The starting design is an 89-residue minibinder that lies along an exposed strand of its target, an Asp23/Gls24 family envelope stress response protein from Eubacteriales (the sequence may be just one domain of it).

Target sequence: MDVRNSIDGSLQISNEVVAKIAKLAALEIDGVADVSSGSMQSVRGLLSKASLQKPVTVDLSDGVAVVQVHVIAKYGSKIMPVCAKVQENVKQTIQNMTGITVSRVDVIVAGLEEPAADQHK

Starting binder: MKEEDKELISEFIKEMLEDLDESDNSVIIQLKSKDAKEIYEELKEEFKDYPFLGFNYFPEEETLYVIVAKNKEKKKEVFKGLFPWKEED

This is the structural model for those sequences.
Amino acid sequence: MDVRNSIDGSLQISNEVVAKIAKLAALEIDGVADVSSGSMQSVRGLLSKASLQKPVTVDLSDGVAVVQVHVIAKYGSKIMPVCAKVQENVKQTIQNMTGITVSRVDVIVAGLEEPAADQHK
Amino acid sequence: MKEEDKELISEFIKEMLEDLDESDNSVIIQLKSKDAKEIYEELKEEFKDYPFLGFNYFPEEETLYVIVAKNKEKKKEVFKGLFPWKEED
């Protein structure tokens, strides 16, 4: 269990592994509907598949990561508090699981979950 | 409903202005909409005196990005990290 990561060293932890950790950590936060680069408004009618962006990007250099996460927020959520919780949980989870220092987590609100049919709006 | 999108982004910006902190993190709002250009022009004028806000419109994708960072320097860092090929609007 520990041998694979210890023998290969921390420099072999890939951006893909860090990105998967970030996605799971963001999904843990109440107010996050999805980790996706697509807008929920685009899902109503047309979604451009030709310009797919990765929902999580990681720039890992010298043991320090900058992470960018695209989220779909739940309608009615206070966006600032949700983003702050995502930022903290992503940072702490990556650092705890990998030992990689996270210097910055940027949250991109890529869309809002559409309101339920019987909401006021 | 197009006005609802502008109002949501404007209310988010105002919330951030009231609660702006010193963290190096940033929040970016992405709006993909047929009305993105009109919303971009209105918001850019409404918030023109806030150098830590970045308004960047991508016409081929009908997408507006709004960057909220703690200061102008961080906003520029975030923009270059997201769109290294583009000049800031």

The binder's S26, I28 and Q30 form backbone hydrogen bonds with target V107 and V109, pairing the two chains like neighboring strands in a sheet. Along its first helix, L8, F12 and M16 rest against target L112, I79 and M80, respectively. Binder N25 sits by target Q87, V27 touches target C83, and L82 reaches target Q68.

Nothing here is measured: the structures and the verdicts on binding are all predictions. Each candidate makes one or two swaps in the parent sequence, the best design up to that point, and is compared with it.

## Candidate 1: positions 25 and 26

What do N25->D and S26->N do in the loop leading into the binder's first strand?

Result: The candidate is predicted to bind more tightly and becomes the parent sequence.

D25 keeps the contact with target Q87 and the hydrogen bond to the target V105 backbone, while adding packing against target R104 and a salt bridge to target K91. N26 retains the strand pairing and now packs against target D106, though its backbone bond to that residue goes. The pose shifts, bringing binder E22 onto target M80 and binder S23 onto target A84 and Q87. An acid plausibly suits this basic patch, but the two swaps share the credit.

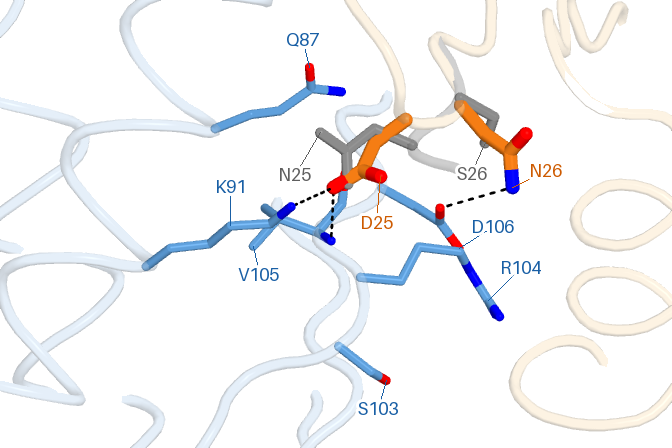
N25->D and S26->N near target Q87, K91, R104 and D106, with old side chains gray, new ones orange and target residues blue. Dashes in these pictures mark polar contacts in a single prediction; the description keeps to bonds found in a majority of the models.

## Candidate 2: position 12

How does the first helix take F12->N?

Result: This design is inferior by the score, so the parent sequence stays.

F12 lies against target I79 and L112, both hydrophobic. Asparagine still touches I79 and hydrogen-bonds to its backbone, but no longer reaches L112. The binder shifts, and the salt bridge from its D19 to target K78 breaks. A new hydrogen bond seems poor payment for the ring's nonpolar surface.

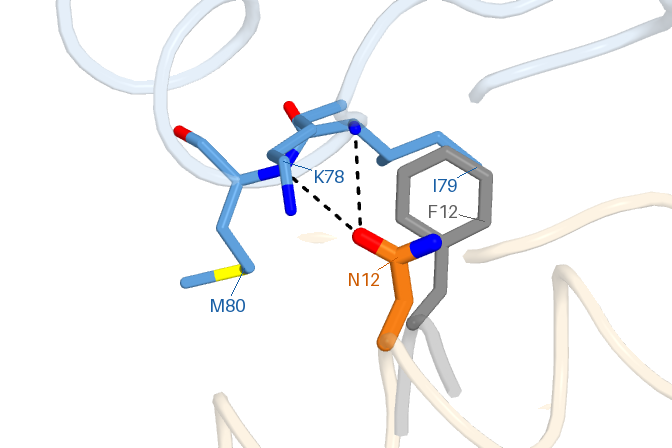
F12->N beside target K78, I79 and M80, with the old binder overlaid on the new pose.

## Candidate 3: positions 29 and 65

What follows from I29->V in the first strand and Y65->L in the third?

Result: Predicted binding is far weaker, and both swaps are dropped.

In the parent sequence, I29 only grazes target V109, and Y65 has no lasting contact with the target. The candidate cannot be placed on the target with confidence, leaving no new contacts to read. Smaller side chains might undermine the binder's own sheet, but that is a guess, and either swap could be responsible.

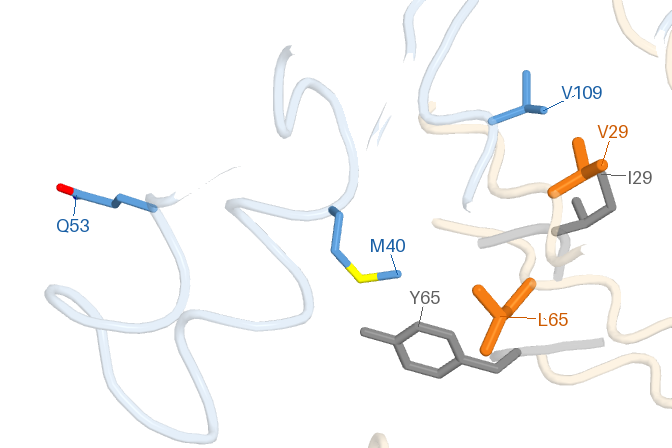
I29->V and Y65->L, shown with target M40, Q53 and V109.

## Candidate 4: position 22

What about E22->Y, at the end of the first helix?

Result: Tyrosine is superior by the score, and it joins the parent sequence.

Both side chains rest on target M80 and P81, so the partners are unchanged. The likely difference is chemical: methionine and proline offer a nonpolar surface, which an aromatic ring can cover better than a charged glutamate.

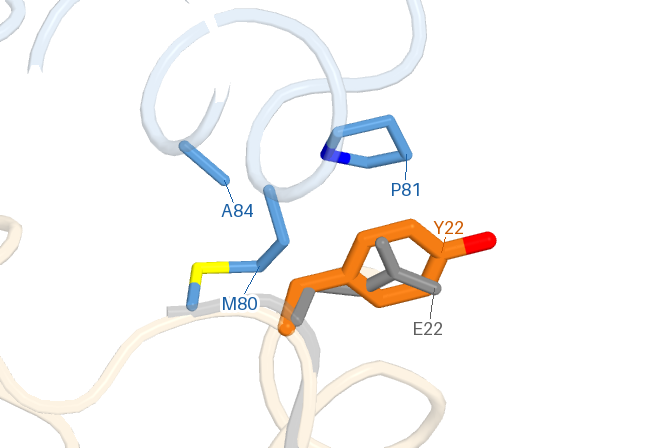
E22->Y next to target M80, P81 and A84.

## Candidate 5: positions 15 and 89

How do E15->A in the first helix and D89->P at the C-terminus fare?

Result: The pair is predicted to bind much more weakly and is discarded.

E15 lies against target K78 and I79 and hydrogen-bonds to the I79 backbone. The short alanine keeps none of this. The pose moves, and binder N26 stops packing on target D106. Position 89 has no steady contact as either residue, which makes E15->A the likelier cause, though it is not tested alone.

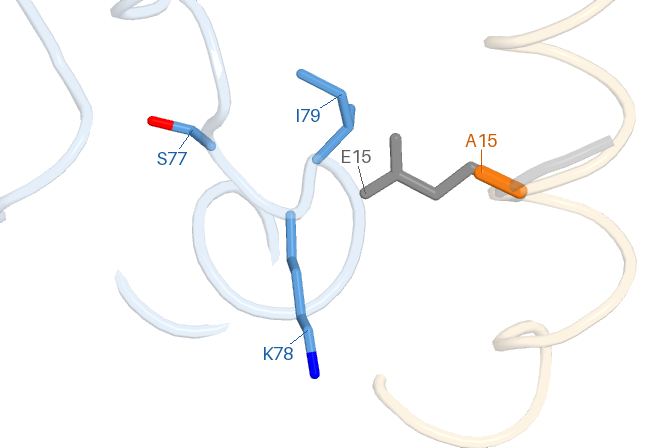
E15->A by target S77, K78 and I79.

## Candidate 6: positions 84 and 87

Do P84->A and E87->D in the binder's tail matter?

Result: Predicted binding is about the same, and neither swap is kept.

These loop positions make no regular contact with the target before or after. That fits the indifference to losing a proline and shortening an acid.

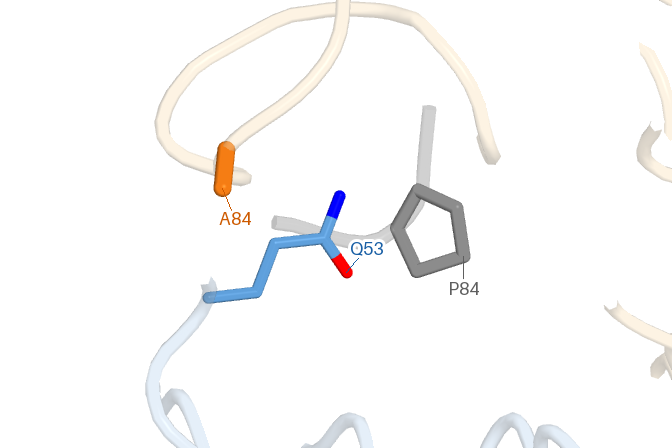
P84->A with target Q53, the old binder superimposed on the new pose.

## Candidate 7: positions 26 and 83

What happens with two loop prolines, N26->P and F83->P?

Result: Tighter binding is predicted, and both enter the parent sequence.

P26 gives up asparagine's hydrogen bond to target D106, but still packs there and now also meets target R104. Its backbone bonds to target Q87 and V107 survive. Proline may hold the loop in a shape ready for strand pairing. Elsewhere, binder E15 stops packing against target K78. Position 83 stays clear of the target, though an indirect contribution from it remains possible.

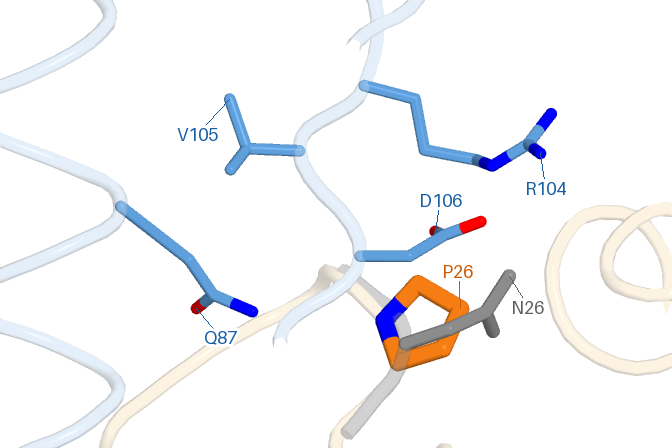
N26->P among target Q87, R104, V105 and D106.

## Candidate 8: positions 23 and 81

What do the loop swaps S23->V and G81->S bring?

Result: The score barely moves, so the parent sequence stands.

S23 touches target A84 and hydrogen-bonds to target Q87. Valine trades that bond for packing across target M80, A84 and Q87. S81 forms a hydrogen bond to target Q68, where glycine has no steady contact. These additions yield no clear net gain.

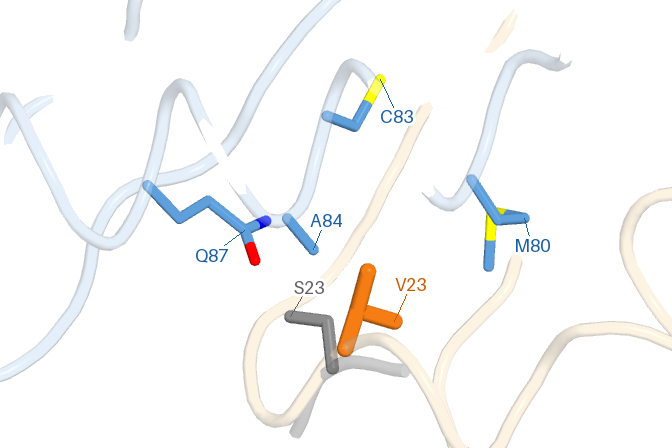
S23->V alongside target M80, C83, A84 and Q87.

## Candidate 9: position 78

What is the effect of V78->G in the third helix?

Result: Glycine is predicted to bind more weakly, and valine stays.

V78 brushes target Q68, R104 and D106, while glycine keeps only a faint touch on R104. Such light contacts hardly explain the drop. Glycine is a poor helix former and leaves a gap, so the cost may lie in the binder's own structure.

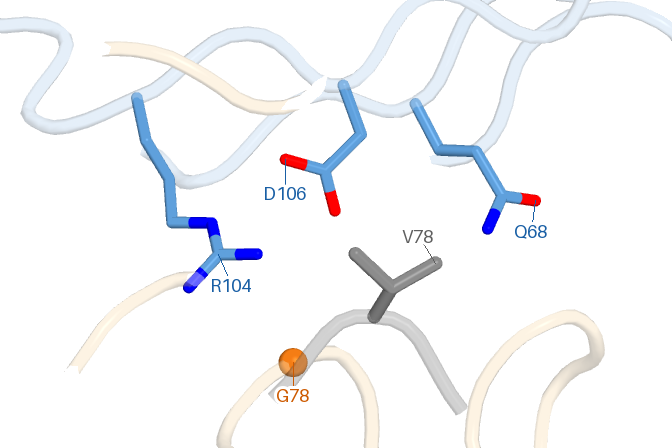
V78->G near target Q68, R104 and D106.

## Candidate 10: positions 25 and 77

How does the binder respond to D25->H in the loop and E77->V in the third helix?

Result: By the score it is far inferior, and both swaps are rejected.

H25 keeps only the packing on target Q87, losing the salt bridge to target K91, the contact with target R104 and the bond to the target V105 backbone. V77 loses glutamate's salt bridge to R104. The pose shifts, and binder S23 leaves target A84 and Q87. Removing two acids from a basic patch probably drives the loss, though their shares cannot be separated.

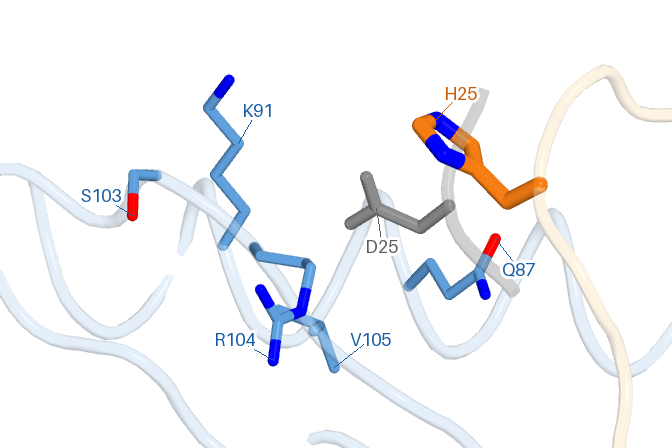
D25->H with target Q87, K91, R104 and V105.

## Candidate 11: positions 23 and 71

What if S23->V is paired with another loop swap, N71->D?

Result: This candidate is roughly level by the score and is not adopted.

Valine again covers target M80, A84 and Q87 in place of serine's hydrogen bond. Position 71 has no stable contact as either residue, so the added charge appears to find no partner.

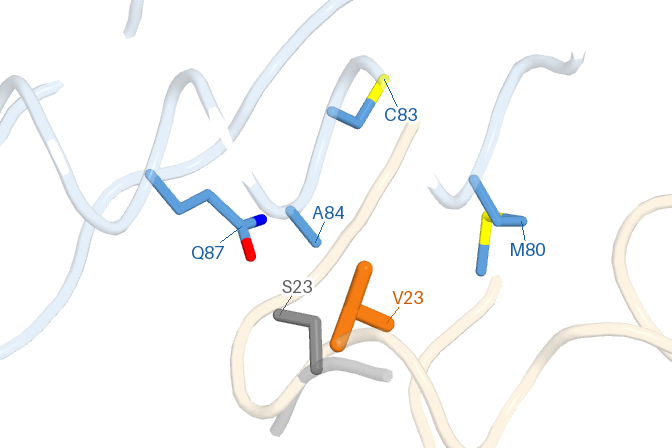
S23->V against target M80, C83, A84 and Q87.

## Candidate 12: position 23

And S23->V alone?

Result: Predicted binding is essentially unchanged, and serine remains.

Valine rests on target M80 and A84, without the bond to target Q87. Small gains elsewhere come with losses, as binder F12 leaves target L112 and binder M16 leaves target I79. Across the valine candidates, extra packing and serine's hydrogen bond look like an even trade.

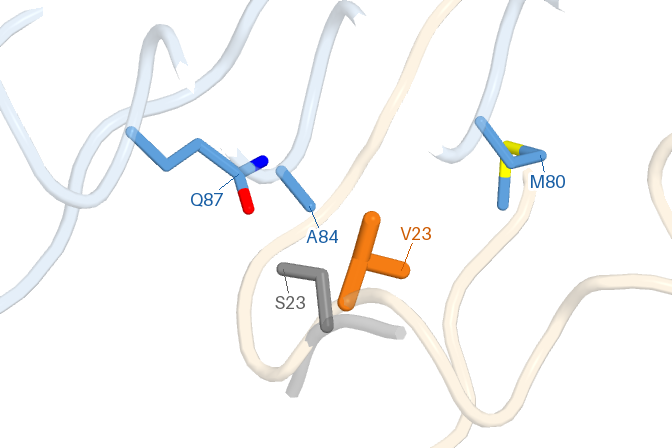
S23->V beside target M80, A84 and Q87.

## Candidate 13: position 40

Does Y40->K in the second helix make a difference?

Result: The two designs score about alike, and the parent sequence is retained.

Neither tyrosine nor lysine engages the target, which probably explains why such a large change in chemistry is tolerated.

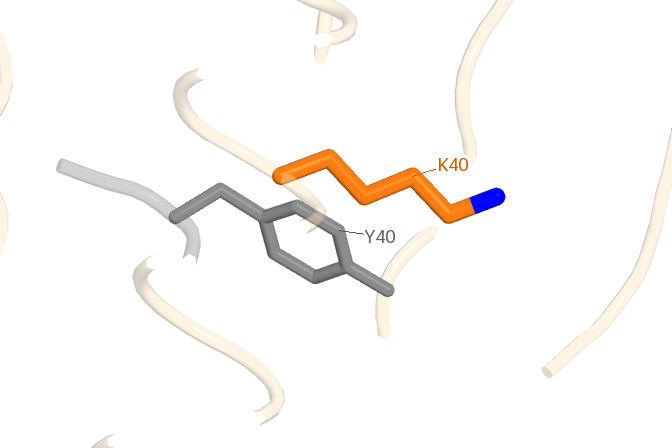
Y40->K, with no target residue near enough to draw.

## Candidate 14: positions 8 and 30

What comes of L8->F in the first helix and Q30->E in the first strand?

Result: No real change in binding is predicted, and the swaps are set aside.

L8 has no steady contact in the current parent sequence, whereas F8 reaches target L112. E30 keeps the backbone bond to target V109 and the packing on target A110, and adds target I108. Meanwhile, binder I29 slips off V109. The pairing at position 30 uses the backbone, which may be why the side chain can vary.

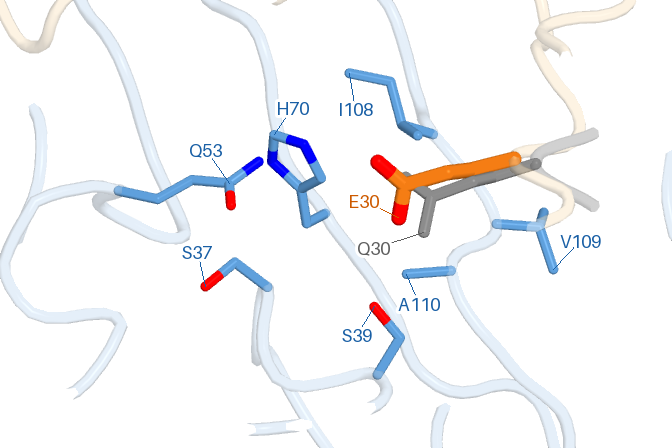
Q30->E near target S39, I108, V109 and A110.

## Candidate 15: position 81

How does G81->S do by itself?

Result: It is about even by the score, so glycine is kept.

Serine again gives this loose position a hydrogen bond to target Q68. At the edge of the interface, such a bond may be worth little more than the bonds to water it replaces.

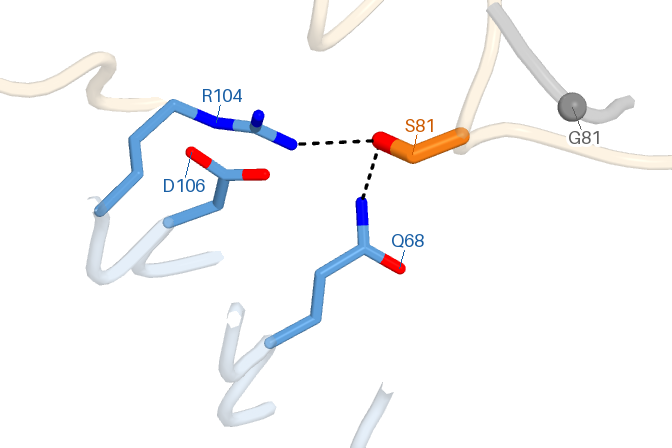
G81->S with target Q68, R104 and D106, the old binder laid over the new pose.

## Candidate 16: position 26

What does P26->S, restoring the starting residue, do?

Result: Serine is predicted to bind more weakly, and proline stays.

The backbone bonds to target Q87 and V107 persist, but the packing against target R104 and D106 disappears. This single swap shows that proline is favored over serine here, probably for its ring's contacts, its rigidity or both.

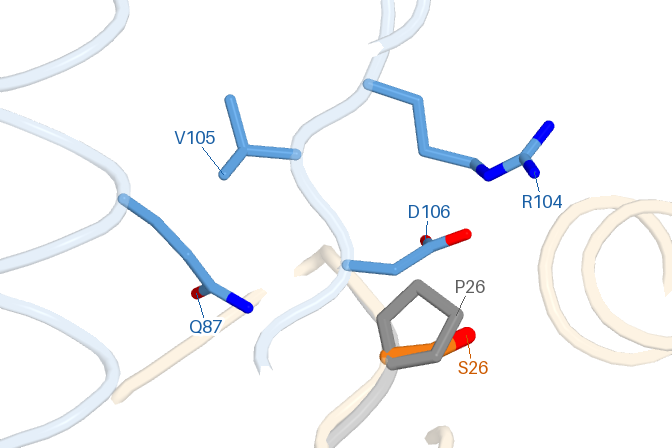
P26->S by target Q87, R104, V105 and D106.

## What the target wants

The best design is candidate 7, which differs from the start by E22->Y, N25->D, S26->P and F83->P. It is predicted to bind far more tightly than the starting design, and its modelled interface is confident.

Final binder: MKEEDKELISEFIKEMLEDLDYSDDPVIIQLKSKDAKEIYEELKEEFKDYPFLGFNYFPEEETLYVIVAKNKEKKKEVFKGLPPWKEED

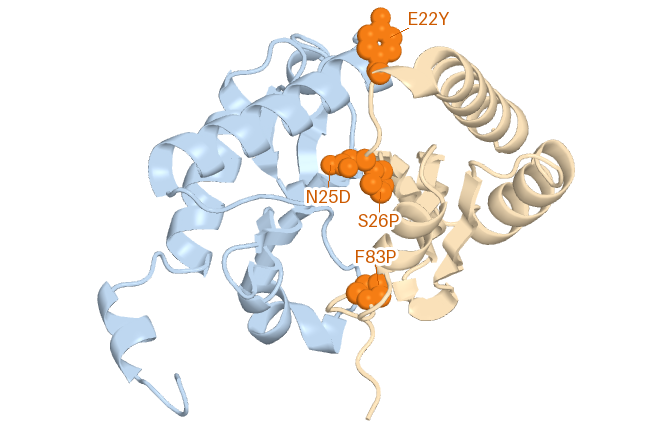
The final complex, with the target pale blue, the binder pale orange and side chains that differ from the start as orange spheres.

The predictions favor a binder that pairs its backbone at positions 26, 28 and 30 with target V107 and V109, with hydrophobic V27, I28 and I29 packed alongside. Proline suits the entry to that strand at position 26.

On one side, target I79, M80, P81 and L112 call for nonpolar cover, supplied by binder F12, M16 and Y22, with aromatic rings preferred at 12 and 22 among the residues tried. On the other, target K91 and R104 appear to want acids, supplied by binder D25 and E77. Binder position 23 accepts either serine or valine.

The predictions argue against a small polar residue at binder position 12 and glycine at 78. The steepest losses come from paired swaps: removing the acids at 25 and 77, shrinking I29 and Y65, and combining E15->A with D89->P. Extra contacts at the rim, or the swaps tried at binder positions 40, 71, 84 and 87, offer little predicted benefit.